# A nanobody against a Chytriomycetaceae stress-response A/B barrel domain-containing protein

Target sequence: MVLIHTVAFTQLETATEAQIDAASAALSALAQSIESVEKVYFGRTFTTQRAKGYTHQLVVHLRGKDDLDVYAKHPEHVSVIQNHMVRIFDTANALAMDFEC

Starting nanobody, numbered sequentially along the chain: QVQLAETGGGLVQPGGARTLSCAASESTLVPANMGWYRQAPGKPRELVAEITFVGTTKYGDSLKGRFTISRDNAANTVNLQMNNLAPEDTALYYCNAKAVSLVRGENYWGQGTQVTVSS

Computed backbone of the complex, before any changes:
């Protein structure tokens, strides 16, 4: 079993490519710093017609539902939000979807 | 758990000014967007002002620049400076904190502080 945690973001007009690259590196590092995080995928969508104005997608593989709260509150995850995500994405309007498979 | 405590309400004359303050508990270590809403008797709760963790502000349409929101992230406080108050501003004012989370949007409310504008 794996929990598929998906988030879609809209890039802020003021965000730079250097900031996006730094966020990508910080998100990828969560697989090494948080035990329950198995994989992290993050990227810009190349399809936009049905993207509803979202520009980027994050996909995180967690072990299961019970790890979601631990992940959400984990200091390393909170640090990525505080230092990167809130500065480059419209996080208030992010779309989050989760399922197990 | 987040606990929000509002202060600064009370009776004020038309044309007067008042500053509302809201202190968040230290358990709000997760970044939060913070703001003020108000509710007059018989009316729905409405946005007064919101300020994001990084300082971006948004105001309710009816306020016409009379109100200013500010925050101090080190002190976990948010303030609402209200100027040129009118009887229409009489309401219960609520502090709000919306946790910035990529998993779920936790939303916290204070108990509210009453502002009454009367001659």

Nothing here is measured: all structures and effects on binding are a model's predictions.

## CDR1 and CDR2 at the target's helix

With F53Y, predicted binding is essentially unchanged. In CDR2, Phe53 rests against the target's helix residue Gln82. Tyrosine keeps that contact and adds a hydrogen bond, while binder Leu102 gains target Val7. These additions bring no clear benefit, and the starting design stays.

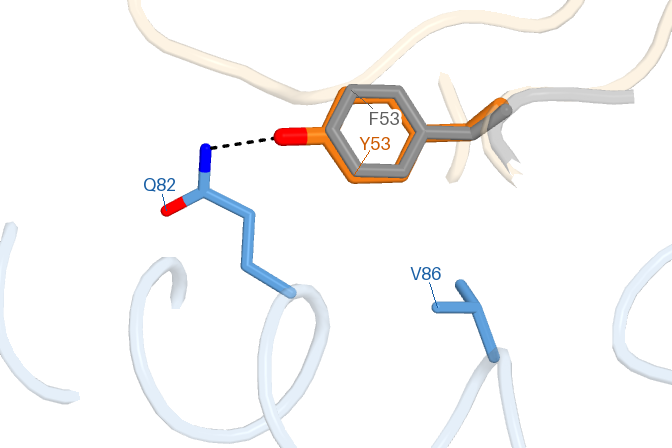
F53Y beside target Gln82 and Val86, with the old side chain gray, the new one orange and target residues blue. Here and below, any dashes link polar atoms that lie close in one sampled model; the text counts only contacts that most of the models share.

P31T is computed to be unfavorable. Pro31 of CDR1 lies against target Val78 and Gln82, and the threonine mutant cannot be placed reliably. Proline's rigid, nonpolar ring may suit this version of the loop.

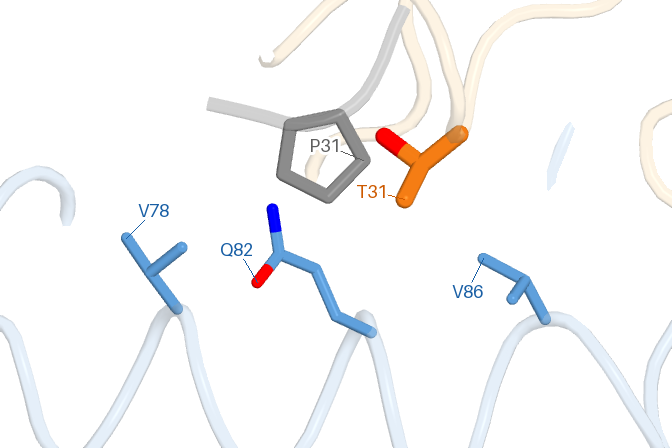
P31T with target Val78, Gln82 and Val86.

P31I+T52M also comes out behind in the prediction. It removes the same proline and enlarges CDR2's Thr52, which has no stable target contact. The binding mode is uncertain, and the two effects cannot be separated.

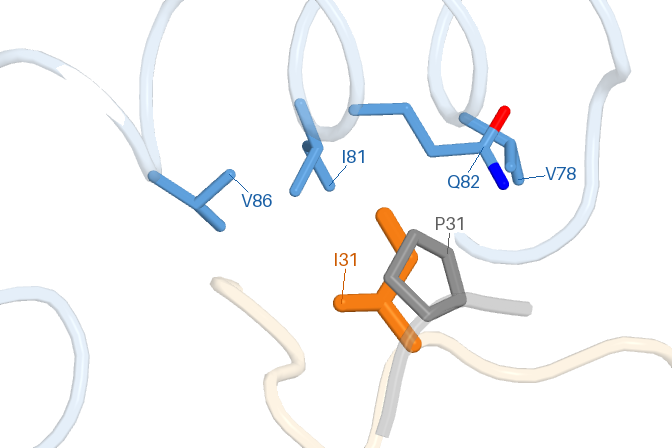
P31I with target Val78, Ile81, Gln82 and Val86.

## Around the target's Thr91 and Ala92 loop

Predicted affinity increases with F53Y+V100Q, which becomes the best design so far. In CDR3, Gln100 keeps valine's contact with target Val86 and adds hydrogen bonds to Thr91 and the Ala92 backbone. Binder Tyr53 again bonds to target Gln82, and binder Pro31 gains target Ile81. Since F53Y alone is neutral, the gain probably depends on glutamine's amide reaching the loop.

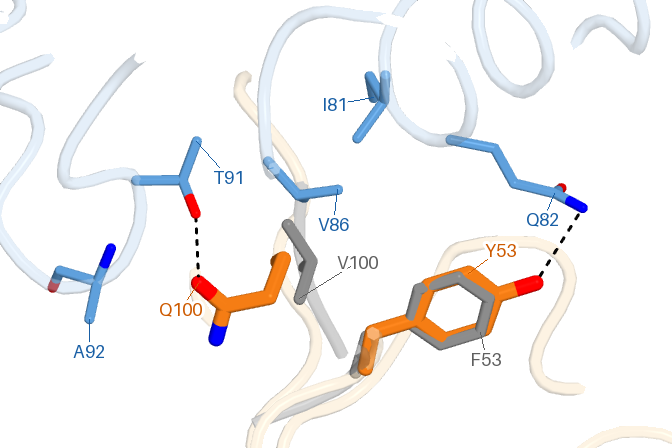
F53Y+V100Q with target Ile81, Gln82, Val86, Thr91 and Ala92.

For N33R+Q100Y+R104Q, computed binding goes down sharply. Binder Asn33 only grazes target Ala92, but the other swaps remove the hydrogen-bonding glutamine and Arg104's salt bridge to target Asp69. Either loss could matter, though no dependable complex emerges to show which.

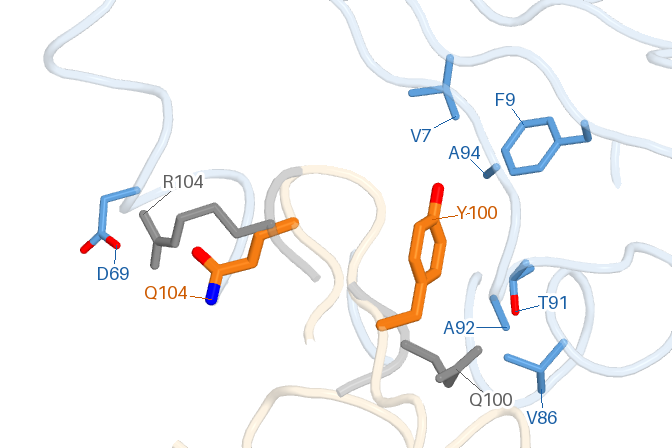
Q100Y and R104Q with target residues including Asp69, Val86, Thr91 and Ala92.

T52M alone makes predicted binding weaker. Neither threonine nor methionine holds a steady contact with the target here, so the contacts do not explain the decline.

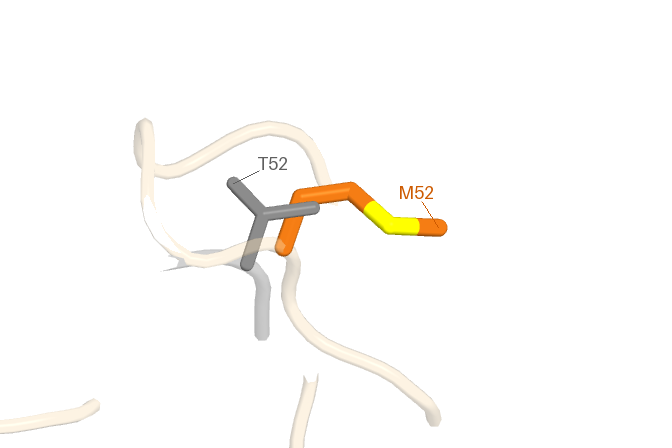
T52M, with no target residue near enough to draw.

P31I+Q100V+G105V comes out ahead in the prediction and is carried forward. In CDR3, Val100 trades glutamine's hydrogen bonds for packing against target Thr91 and Ala92, and Val105 reaches Ala92 where glycine had no stable contact. In CDR1, Ile31 gives up proline's contacts, while neighboring Val30 settles onto target Ile81, Gln82 and Val86. Binder Tyr53 and Val103 lose packing against target Gln82 and His5, respectively. The interface seems to rearrange around nonpolar contacts, with no single swap deserving the credit.

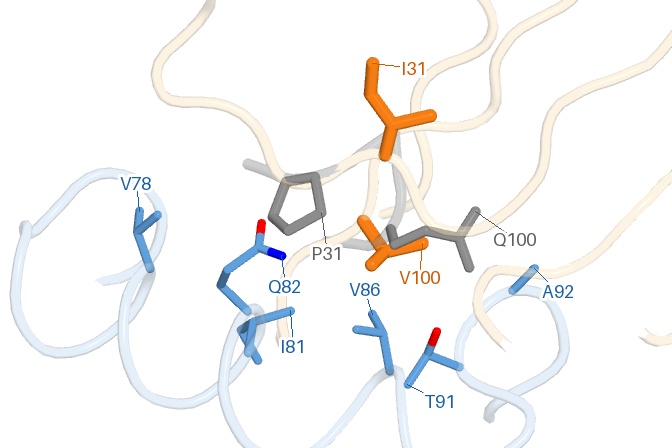
Q100V and P31I with target Val78, Ile81, Gln82, Val86, Thr91 and Ala92.

V100Y+S101N is computed to be strongly unfavorable. Tyr100 keeps target Thr91 and reaches Phe9 and Ala94 instead of Ala92. Asn101 exchanges serine's contact with target Ala72 for a backbone hydrogen bond to His77. Next door, binder Leu102 loses target Leu58 and its own backbone bond to His77, suggesting that the larger residues unseat it.

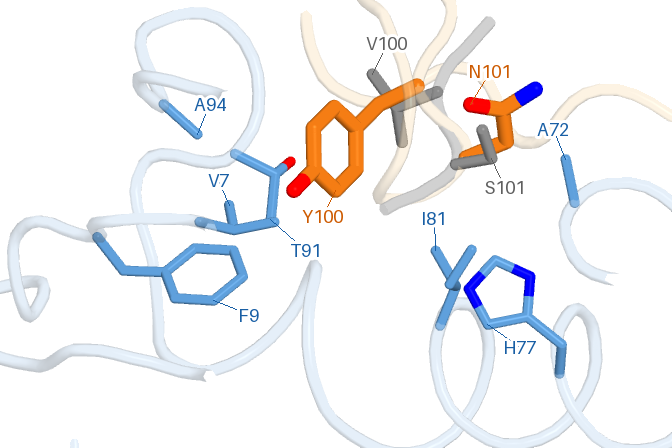
V100Y+S101N with target residues including Phe9, Ala72, His77, Thr91 and Ala94.

## The surface near target Val86 and Arg87

Predicted affinity decreases steeply with V30G. Glycine removes the CDR1 side chain that covers target Ile81, Gln82 and Val86, and the mutant finds no convincing placement. This isolated swap suggests that covering the largely hydrophobic patch is important.

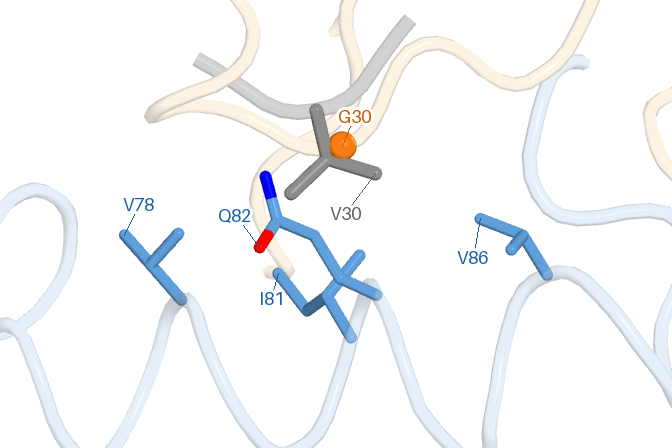
V30G with target Val78, Ile81, Gln82 and Val86.

When T52M is made in the present background, computed binding goes up, giving a new best design so far. Where threonine has no lasting contact, Met52 now lies against the target's loop residues Leu12 and Asp90. The same swap was unfavorable earlier, so the intervening changes probably bring this surface within reach of methionine's long, flexible side chain.

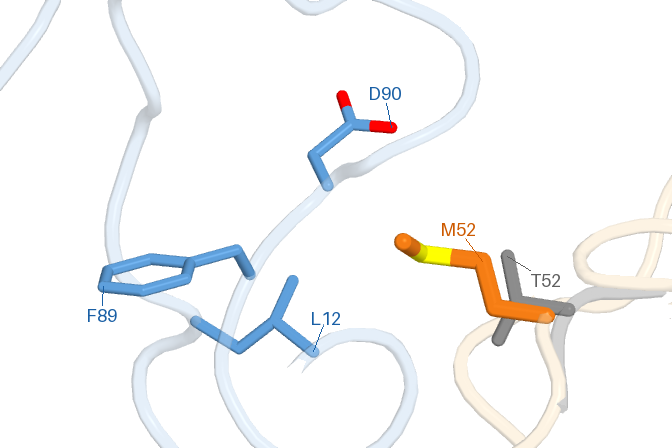
T52M with target Leu12, Phe89 and Asp90.

A32T+Y53D+V54T falls far behind in the prediction, with no trustworthy binding mode. Beforehand, binder Ala32 only brushes the target, Tyr53 hydrogen-bonds to target Gln82 and Arg87 while lying against Val86 and Arg87, and binder Val54 also touches Arg87. Replacing the ring with a short, charged group plausibly costs the most, but that is not isolated.

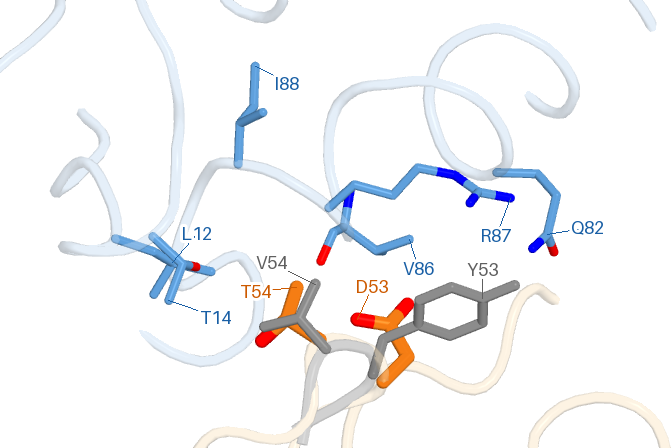
Y53D and V54T laid onto the earlier design's pose, with target residues including Gln82, Val86 and Arg87.

## The CDR3 tip and its flanking loops

Predicted binding is much weaker for V30A+S101G. The shorter Ala30 retains target Ile81 and Gln82 but misses Val86, and Gly101 drops the contact that serine now makes with target His77. CDR3 also shifts: Val100 leaves target Thr91 and Ala92 for Ile81, and binder Leu102 gains target Ala72 but loses its backbone bond to His5.

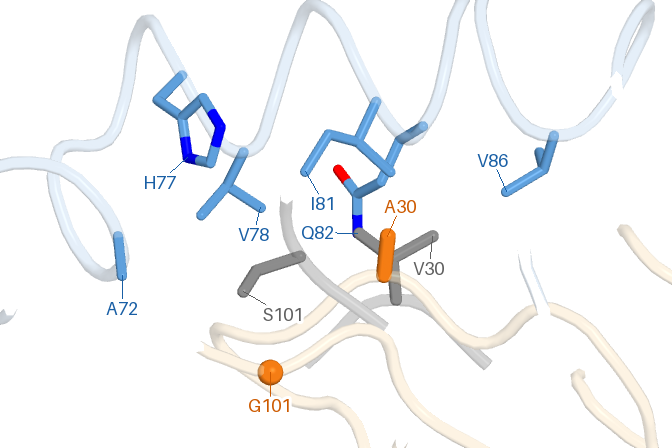
V30A+S101G with target Ala72, His77, Val78, Ile81, Gln82 and Val86.

With V54T+S101Y, computed binding goes down markedly. Threonine puts a hydroxyl where valine meets target Arg87, and tyrosine puts a large ring where serine meets target His77. Crowding is plausible, although the modelled complex is too uncertain to confirm it.

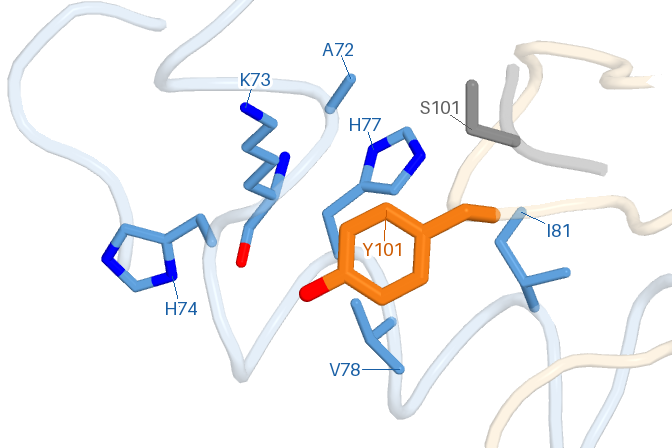
S101Y laid onto the earlier design's pose, with target residues including Ala72, His77 and Ile81.

V30W+Y53R+L102R brings a large decrease in predicted affinity and leaves the nanobody's position unresolved. Binder Leu102 normally nestles among target Phe9, Leu58, Tyr71, His77 and Ile81, with backbone hydrogen bonds to His5 and His77. This mostly nonpolar pocket should suit a charged arginine poorly, though the other swaps also replace well-connected residues.

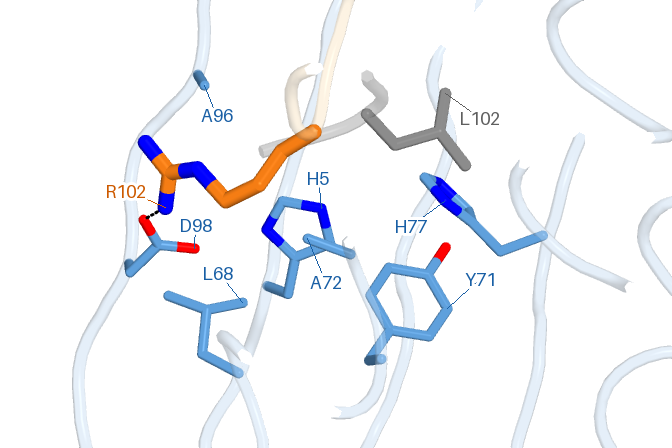
L102R with target residues including His5, Leu68, Tyr71 and His77.

N33H+V54M+S101A is computed to be highly unfavorable. His33 sits more firmly against target Ala92, Met54 keeps target Arg87, and Ala101 touches target Ala72 instead of His77. Although binder Val103 gains target His5, binder Leu102 loses its His5 bond and Leu58 contact. Binder Tyr53 loses its bond to target Arg87, and binder Arg104 approaches the like charge of target Lys73. These indirect costs may outweigh the added packing.

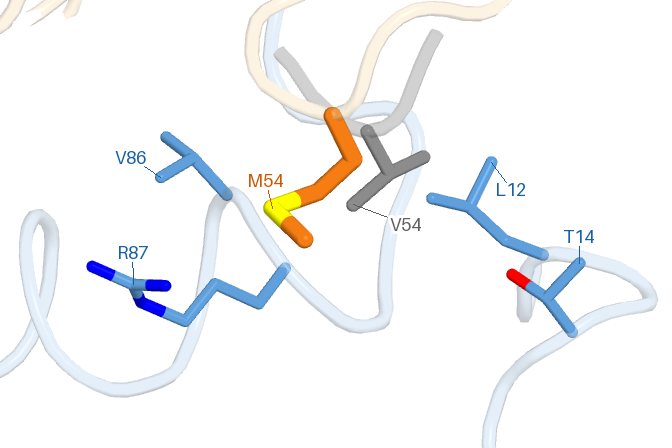
V54M with target Leu12, Thr14, Val86 and Arg87.

V100H+S101T leaves predicted binding far weaker. His100 holds target Thr91 but not Ala92, and Thr101 loses target His77. Binder Leu102 gives up both backbone bonds and its contact with target Leu58, so even moderate enlargement of its neighbors may displace it.

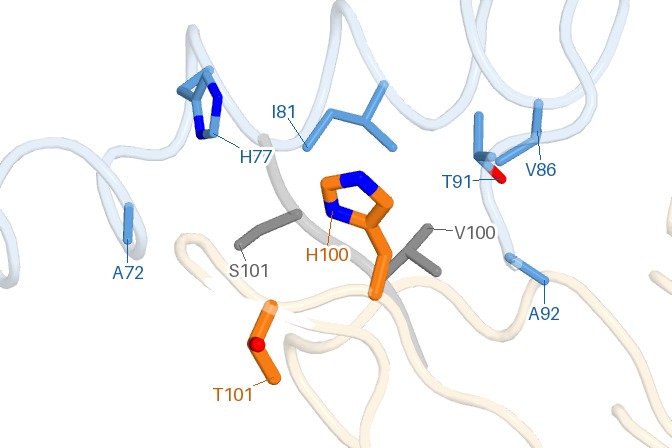
V100H+S101T with target Ala72, His77, Ile81, Val86, Thr91 and Ala92.

The Y53N+S101Q mutant comes out far behind in the prediction. Asn53 retains only target Val86, apparently too short to make tyrosine's hydrogen bonds. Gln101 merely skims target His77 and its surroundings, while binder Leu102 again loses both backbone bonds and target Leu58.

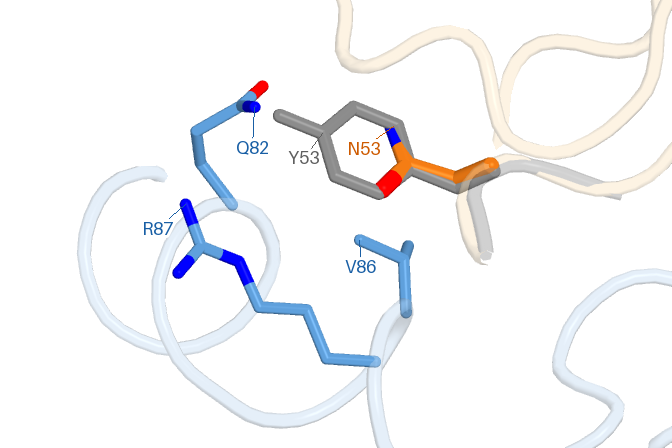
Y53N with target Gln82, Val86 and Arg87.

For T28Y+S101Y, predicted affinity decreases greatly. CDR1's Thr28 hardly reaches target Val78, whereas tyrosine there lies against Lys73. Tyr101 meets target Ala72 instead of His77. Binder Leu102 loses its bond to target His5 and its packing with Leu58 and Tyr71, and binder Arg104 nears target Lys73. New surface contacts seem a poor exchange for a well-filled pocket.

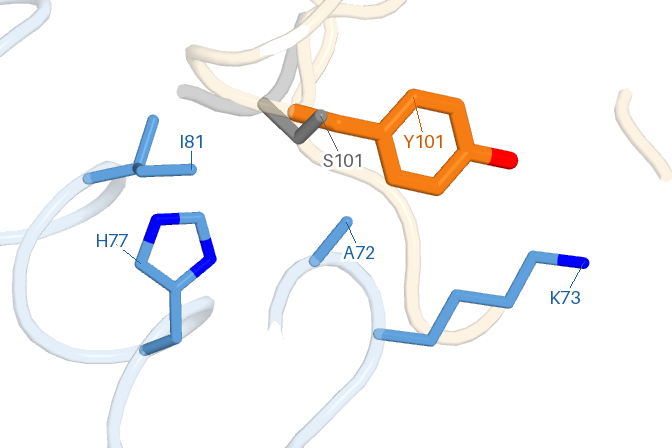
S101Y with target Ala72, Lys73, His77 and Ile81.

## The whole interface

The best design overall carries P31I+T52M+F53Y+G105V, with position 100 back to valine. Its predicted binding is much stronger than the starting nanobody's, and its interface is modelled with confidence.

Final sequence: QVQLAETGGGLVQPGGARTLSCAASESTLVIANMGWYRQAPGKPRELVAEIMYVGTTKYGDSLKGRFTISRDNAANTVNLQMNNLAPEDTALYYCNAKAVSLVRVENYWGQGTQVTVSS

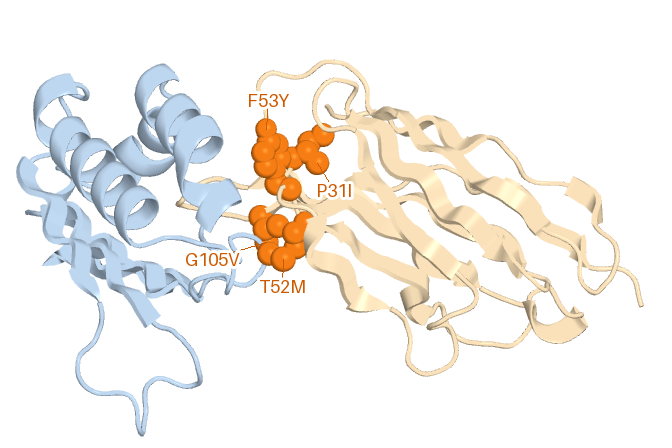
The final complex, with the target pale blue, the binder pale orange and side chains that differ from the start as orange spheres.

The predictions favor a CDR3 that seats Leu102 in the nonpolar pocket between the target's strands and helices, its backbone bonded to target His5 and His77. Beside it, Val103 covers target Leu68, Tyr71 and Ala72, positively charged Arg104 pairs with target Asp69, and compact Val100 meets target Thr91 and Ala92.

In the other loops, they favor hydrophobic Val30 against target Ile81 and Val86, and a hydrogen-bonding aromatic, Tyr53, at target Gln82 and Arg87, with binder Val54 alongside. Methionine at binder position 52 helps only in the background where it reaches target Leu12 and Asp90.

They argue against stripping the side chain from binder position 30 and, less directly, against charge at 102, rings at 100 and short polar residues at 53. Binder Ser101 is best left alone: every mutant replacing it is computed to be strongly unfavorable, though always in combination with other swaps, and each one that can be placed loses a Leu102 backbone hydrogen bond.